User: A lone methionine sits on a strand flanked by helices, in a site on the Tc1-like transposase DDE domain-containing protein from Cystobacterineae. What does this site want from a nanobody?

Target: MLLVMDSTVLRWFPPLRAVWAPVGEQALVKITGENAKRTLWGAINPRTGRRVVMATRRGRQEDFMAFLRALRAAYPGRPLLLVLDRASCHTAQKSQRLAARLGIHLVLLPKQRSELNCMDHLWRPLKQHVSANRQYPTVEQHVDAAIQWVLGLSPQDALRKAGCLAEGFWLRDLLEKFWRLT

Starting nanobody: QVQLQESGGGLVQAGGSLRLSCAASGRTDSIGGMGWFRQAPGKEREFVAAINWIDDYIKYVDSVKGRFTISRDNSKNTVYLEMNSLKPEDTAVYYCGARDFNRSYYLTEKNVAYWGQGTQVTVSS

A model of the two together, with the target as the first chain:
Amino acid sequence: MLLVMDSTVLRWFPPLRAVWAPVGEQALVKITGENAKRTLWGAINPRTGRRVVMATRRGRQEDFMAFLRALRAAYPGRPLLLVLDRASCHTAQKSQRLAARLGIHLVLLPKQRSELNCMDHLWRPLKQHVSANRQYPTVEQHVDAAIQWVLGLSPQDALRKAGCLAEGFWLRDLLEKFWRLT
Amino acid sequence: QVQLQESGGGLVQAGGSLRLSCAASGRTDSIGGMGWFRQAPGKEREFVAAINWIDDYIKYVDSVKGRFTISRDNSKNTVYLEMNSLKPEDTAVYYCGARDFNRSYYLTEKNVAYWGQGTQVTVSS
Repeated sequence: MLLVMDSTVLRWFPPLRAVWAPVGEQALVKITGENAKRTLWGAINPRTGRRVVMATRRGRQEDFMAFLRALRAAYPGRPLLLVLDRASCHTAQKSQRLAARLGIHLVLLPKQRSELNCMDHLWRPLKQHVSANRQYPTVEQHVDAAIQWVLGLSPQDALRKAGCLAEGFWLRDLLEKFWRLT
Repeated sequence: QVQLQESGGGLVQAGGSLRLSCAASGRTDSIGGMGWFRQAPGKEREFVAAINWIDDYIKYVDSVKGRFTISRDNSKNTVYLEMNSLKPEDTAVYYCGARDFNRSYYLTEKNVAYWGQGTQVTVSS
């Protein structure tokens, strides 16, 4: 089964306020505790449009490894081919061993070719519909709204937004080669 | 399906301690977090504490900070609530809740996918 994964950062921006300060200085109110960010992990099946998403506080190797376990749980008993970008957490030996143990084959995209990642194509409309011009009381509510948006797309809408329905979609050749090799 | 089984409720005197347990069984690989809610007579159910199973992030309601400790045992798919310095105001039915990682990010009453049966905690003066 072919999957394409990517991650994005969702931020919570508390209001910035200028406060009174001596002449020649601008005092800023310290923004307390909620300069939080979260990593949203996502994978799409480019044939079916099914998505799996998971959020973590950071984008570390341990978090990537947790997402690999989540993919295994979402797709039990099947070999997985996972297309993803090059990142240190993806190439780390612990991550590679876990992927192999889980039956997940990692296919690294060429450097600086993020346009080939169809999962990445969902982040712009996500941020436009969920994040733009909106205030959330917490970063957790922002991230939860993002998860609901991704999972709430119909399979066809997800595929269209990811560019998987476009003529000449490059993963068609990879899907055909993967099928022939299995 | 996930099943949640609570234990450890009971009667305790003010200032005492109690340990609640919630064991998860079934399709536990779908669990993204677990925690505790409580409902006192005539009041709305309120959040108490949660632990995120992905990154171990812990959250408490302010009224229990410093007195209650949430923890987990991954080998047993179990979450614990250690309740110390108990007060009569802590008297309630305590519910365990679990959320799905692929449906929500953090535990709220609205995002609970699976509930336990509840266990009574009574703190006498």

Advisor: Every structure and outcome here is computed, so each is a plausible guess rather than a measurement. Mutations are all in the binder, numbered sequentially rather than by an antibody scheme. Each variant is compared with the reference, the best design so far.

User: Up, down or flat: binding after Y105I in CDR3?

Advisor: Down, as predicted. Binder Tyr105 lies against target Arg38, Ala55, Glu140 and Val143, hydrogen-bonding to Arg38 and, through its backbone, Asp144. Isoleucine keeps Arg38 and Ala55 and adds Thr56 and Arg57, but loses those bonds and the helix contacts. Tyrosine's reach and hydroxyl probably help bridge strand and helix.

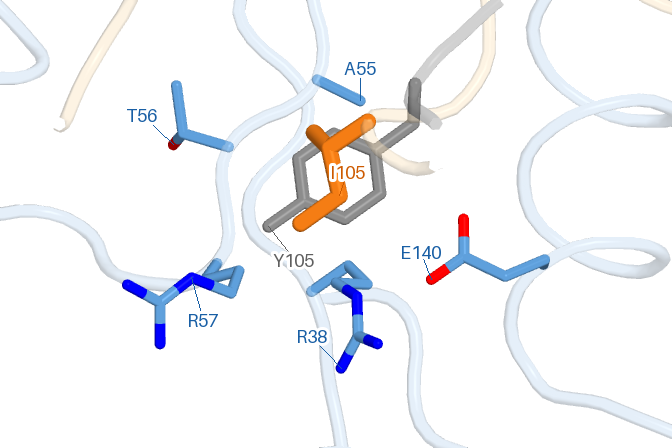
Y105I, with the old binder overlaid on the new pose, shows the old side chain in gray, the new in orange, and target Arg38, Ala55, Thr56, Arg57 and Glu140 in blue. Each close-up shows one of several predicted models, with close polar atoms joined by dashes; a bond that most other predictions lack is treated as absent in the text.

User: Does S104F, next door, strengthen binding?

Advisor: No, predicted binding gets far weaker. Binder Ser104 only grazes target Asp144, Ile147 and Gln148, and with phenylalanine the binder cannot be placed reliably. There may be no room for a ring.

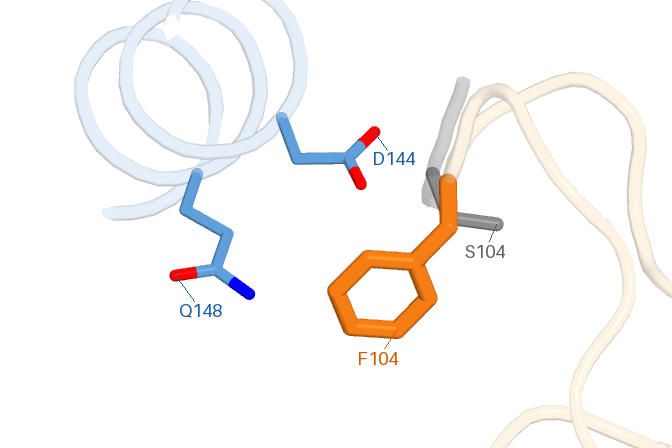
S104F is shown with target Asp144 and Gln148.

User: Could you check whether S104A gives the target a stronger partner?

Advisor: No, a weaker one is predicted. Alanine still brushes target Asp144 and Ile147, while binder Phe101 loses target Met54. The local contacts do little to explain the drop.

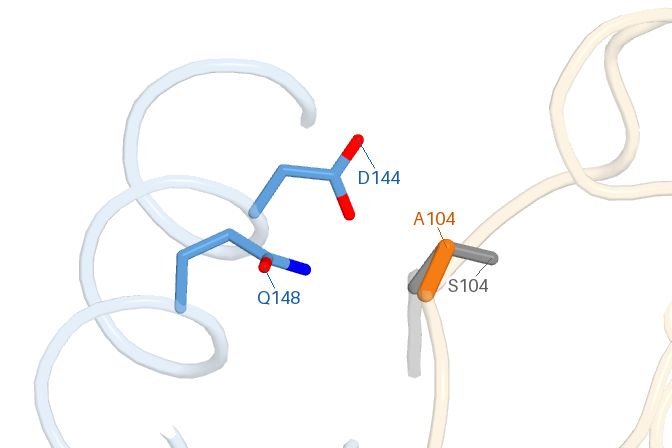
S104A appears beside target Asp144 and Gln148.

User: Up, down or flat after N102Q in CDR3?

Advisor: Computed binding goes down. Binder Asn102 rests on target Val52 and hydrogen-bonds to the Val53 backbone. Glutamine makes only glancing contacts, and binder Phe101 again loses target Met54. The extra methylene probably pushes the amide out of register with the strand.

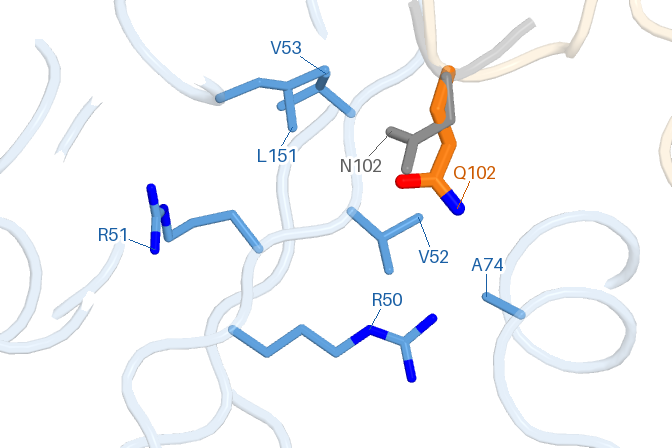
N102Q is shown among target Arg51, Val52, Val53, Ala74 and Leu151.

User: Does Y106R in CDR3 strengthen binding?

Advisor: Yes, it strengthens predicted binding and becomes the reference. Like tyrosine, arginine lies against target Glu140, Gln141 and Asp144, but it adds a salt bridge and a backbone hydrogen bond to Asp144. That polar pairing plausibly suits this acidic helix face. Binder Asp55 also gains contact with target Thr56.

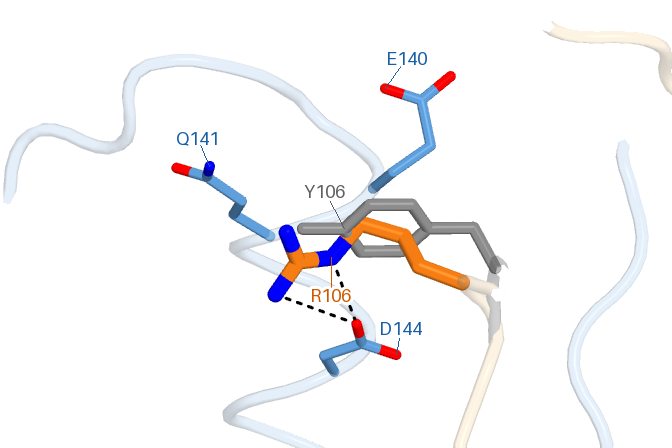
Y106R is shown with target Glu140, Gln141 and Asp144.

User: Does S104Q make a stronger partner than this new reference?

Advisor: No, a far weaker one is expected. Serine sits lightly by target Asp144 and Ile147, whereas glutamine settles on Met54, Thr56 and Ala66, bonding backbone to backbone with Ala55. The pose shifts, separating binder Asp29 from target Ala73 and binder Ile54 from target Met54. Like phenylalanine, glutamine seems too large for the original arrangement.

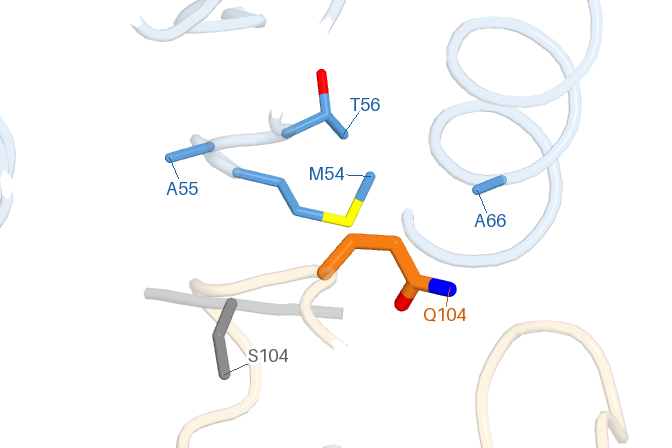
S104Q, with the old binder overlaid on the new pose, is shown with target Met54, Ala55, Thr56 and Ala66.

User: Up, down or flat: binding after R103S in CDR3?

Advisor: Up in the prediction, so it joins Y106R in the reference. Binder Arg103 only skims target Ile147 and Leu151. Serine restores a backbone hydrogen bond to target Gln148 seen in the starting design. Binder Arg27 also bonds to the target's Ala73 backbone, and binder Phe101 gains target Ala73 and Ala74. A smaller residue may let the loop seat better.

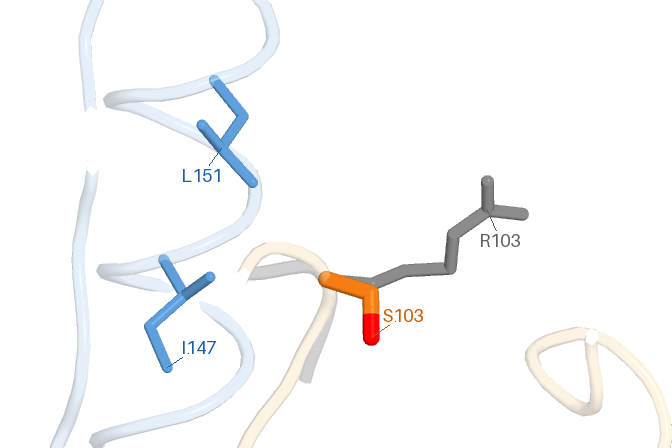
R103S appears with target Ile147 and Leu151.

User: Does D100T in CDR3 strengthen binding?

Advisor: No, modelled binding gets weaker. Neither residue touches the target consistently, but neighboring binder Phe101 loses target Ala74. An indirect effect on loop shape is possible.

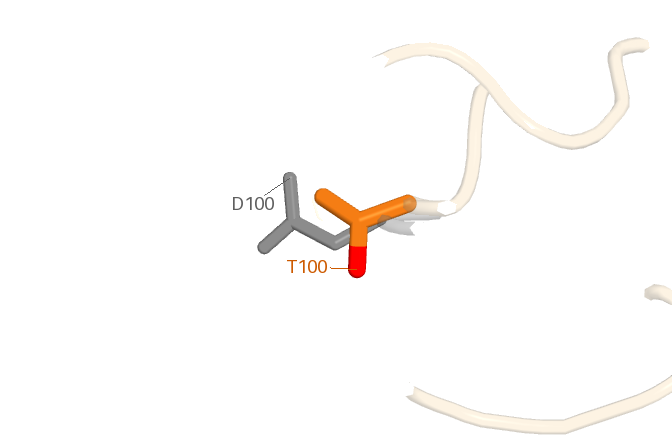
D100T is shown with no target residue close enough to draw.

User: Could you check whether R99H, D100T and R106T together make a stronger partner?

Advisor: No, an equivalent one is predicted, and the reference stays. Binder positions 99 and 100 make no lasting target contact before or after. Thr106 replaces the salt bridge to target Asp144 with a hydrogen bond, keeps the backbone bond and drops target Gln141. Binder Phe101 trades target Ala73 and Ala74 for Met54. Since D100T alone is unfavorable, the other two together appear to offset it.

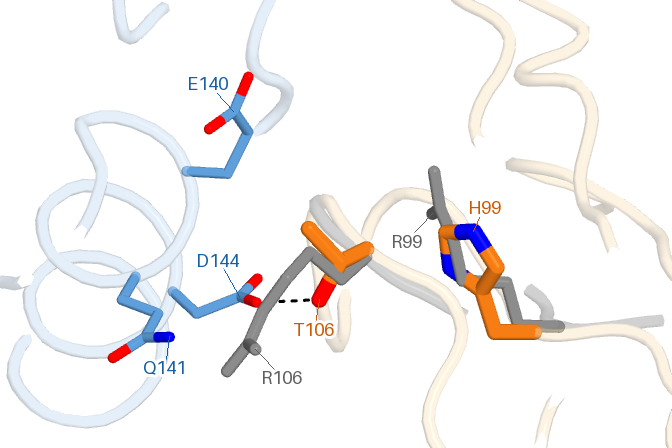
R106T and R99H are shown with target Glu140, Gln141 and Asp144.

User: Up, down or flat after F101Y?

Advisor: Predicted binding is down. Binder Phe101 covers target Ala70, Ala73 and Ala74, while tyrosine keeps only Ala70. Binder Asp29 also loses target Ala73. A hydroxyl probably fits poorly on this nonpolar patch.

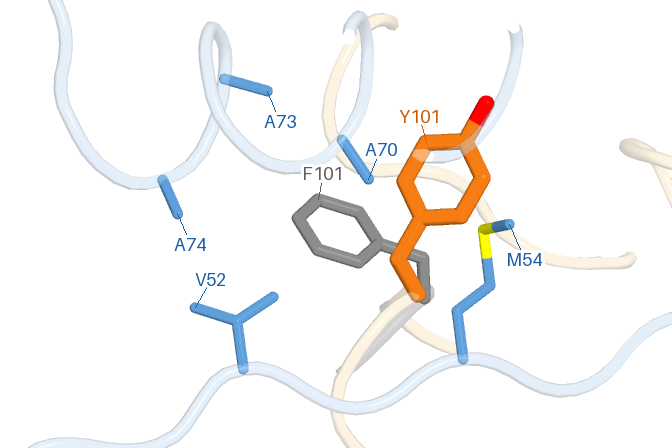
F101Y appears with target Val52, Met54, Ala70, Ala73 and Ala74.

User: Does combining W53L, R99H and R106T strengthen binding?

Advisor: Yes, computed binding strengthens, and all three carry forward. Binder positions 53, in CDR2, and 99 have no persistent target contact in either form. Thr106 again swaps the salt bridge for a hydrogen bond to target Asp144, and binder Phe101 again regains target Met54 at the expense of Ala73 and Ala74. These contact changes match the previous triple's, so they do not explain the gain, and no single mutation can take credit.

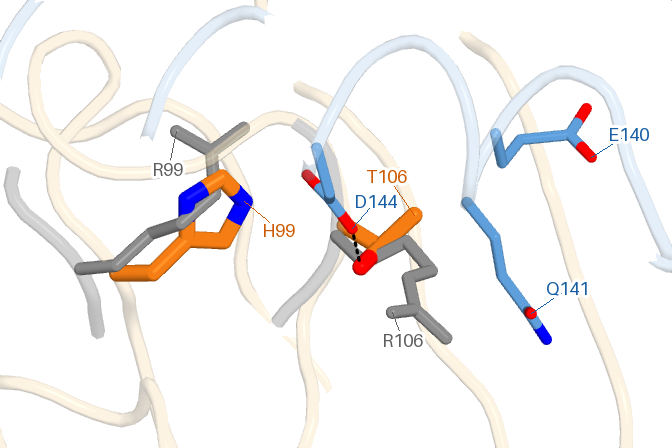
R106T and R99H appear beside target Glu140, Gln141 and Asp144.

User: Does D29K in CDR1 give the target a stronger partner?

Advisor: No, an equivalent one is expected, so Asp29 stays. Lysine loosens the contact with target Ala73, and binder Arg27 loses its bond to that residue's backbone. This edge of the interface seems tolerant.

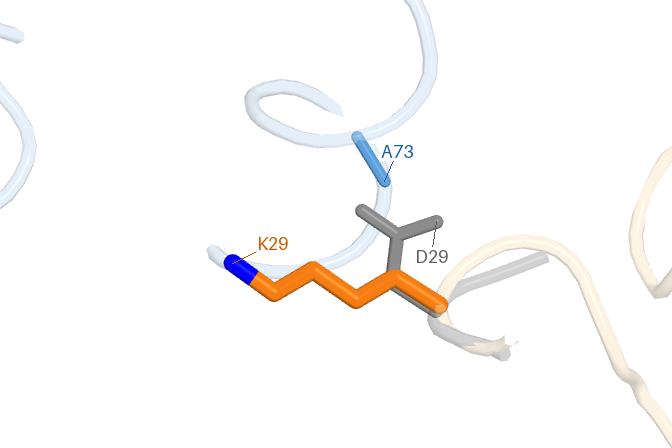
D29K is shown with target Ala73.

User: Up, down or flat: binding after N102M?

Advisor: Down, by prediction. Methionine keeps target Val52 and exchanges Leu151 for Ala74, but loses asparagine's hydrogen bond to the Val53 backbone. Together with N102Q, this suggests that the position needs both polarity and a short reach.

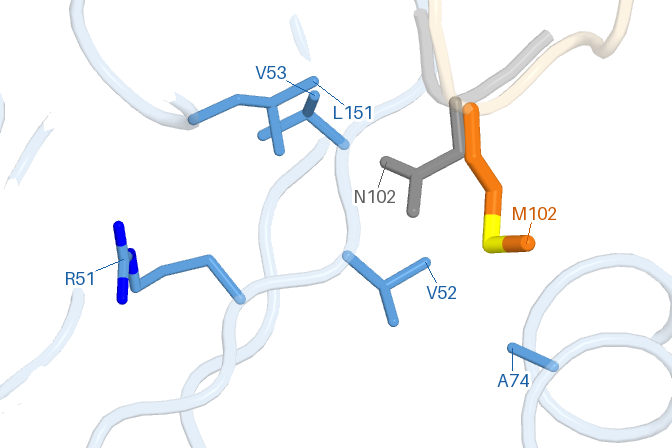
N102M appears among target Arg51, Val52, Val53, Ala74 and Leu151.

User: Does D55Y in CDR2 strengthen binding?

Advisor: No, predicted binding gets far weaker. Binder Asp55 nestles against target Thr56 and Arg57, with hydrogen bonds to Arg57 involving each residue's backbone. Tyrosine leaves no trustworthy pose. A compact acid likely suits this basic spot better than a bulky ring.

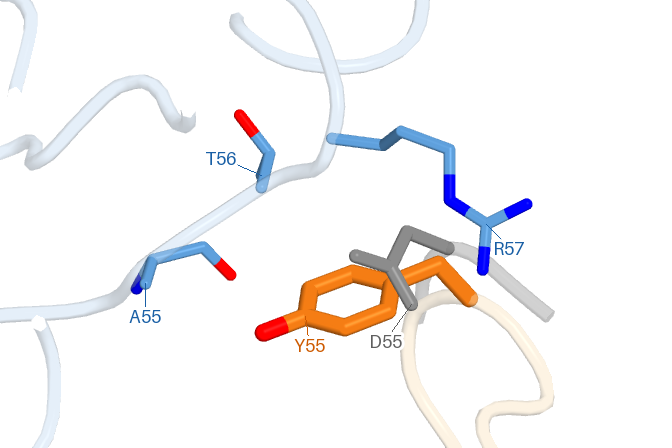
D55Y is shown with target Ala55, Thr56 and Arg57.

User: Could you check whether S104A makes a stronger partner on the current reference?

Advisor: No, an equivalent one is predicted, and serine stays. Both residues just brush target Asp144 and Ile147. Alanine's earlier cost apparently depends on the surrounding sequence.

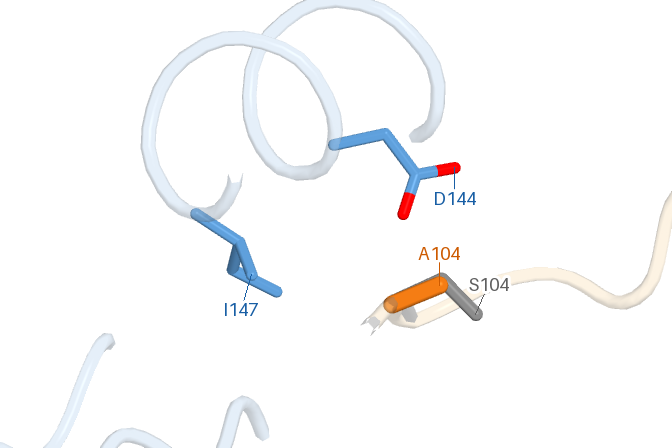
S104A appears with target Asp144 and Ile147.

User: Which design comes out best overall?

Advisor: The one carrying W53L, R99H, R103S and Y106T relative to the start. It is predicted to bind far better, with a confidently modelled interface.

Final nanobody: QVQLQESGGGLVQAGGSLRLSCAASGRTDSIGGMGWFRQAPGKEREFVAAINLIDDYIKYVDSVKGRFTISRDNSKNTVYLEMNSLKPEDTAVYYCGAHDFNSSYTLTEKNVAYWGQGTQVTVSS

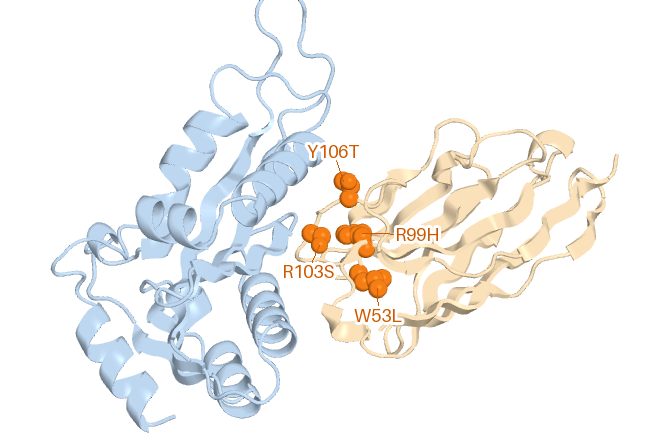
The whole final complex shows the target in pale blue, the binder in pale orange and the side chains that differ from the start as orange spheres.

User: So what does this target want from a binder?

Advisor: The predictions favor an interface carried by CDR3. Binder Phe101 supplies a nonpolar ring for target Met54 and Ala70, binder Asn102 a short amide for the target's Val53 backbone, and binder Tyr105 a hydroxyl-bearing ring between target Arg38 and the acidic helix. They also favor small residues at binder positions 103 and 104, and a donor such as threonine or arginine at 106 for target Asp144. In CDR2, they favor compact Asp55 against target Arg57. They argue against bulk at binder positions 55 and 104, longer side chains at 102, a hydroxyl at 101, isoleucine at 105, and D100T on its own.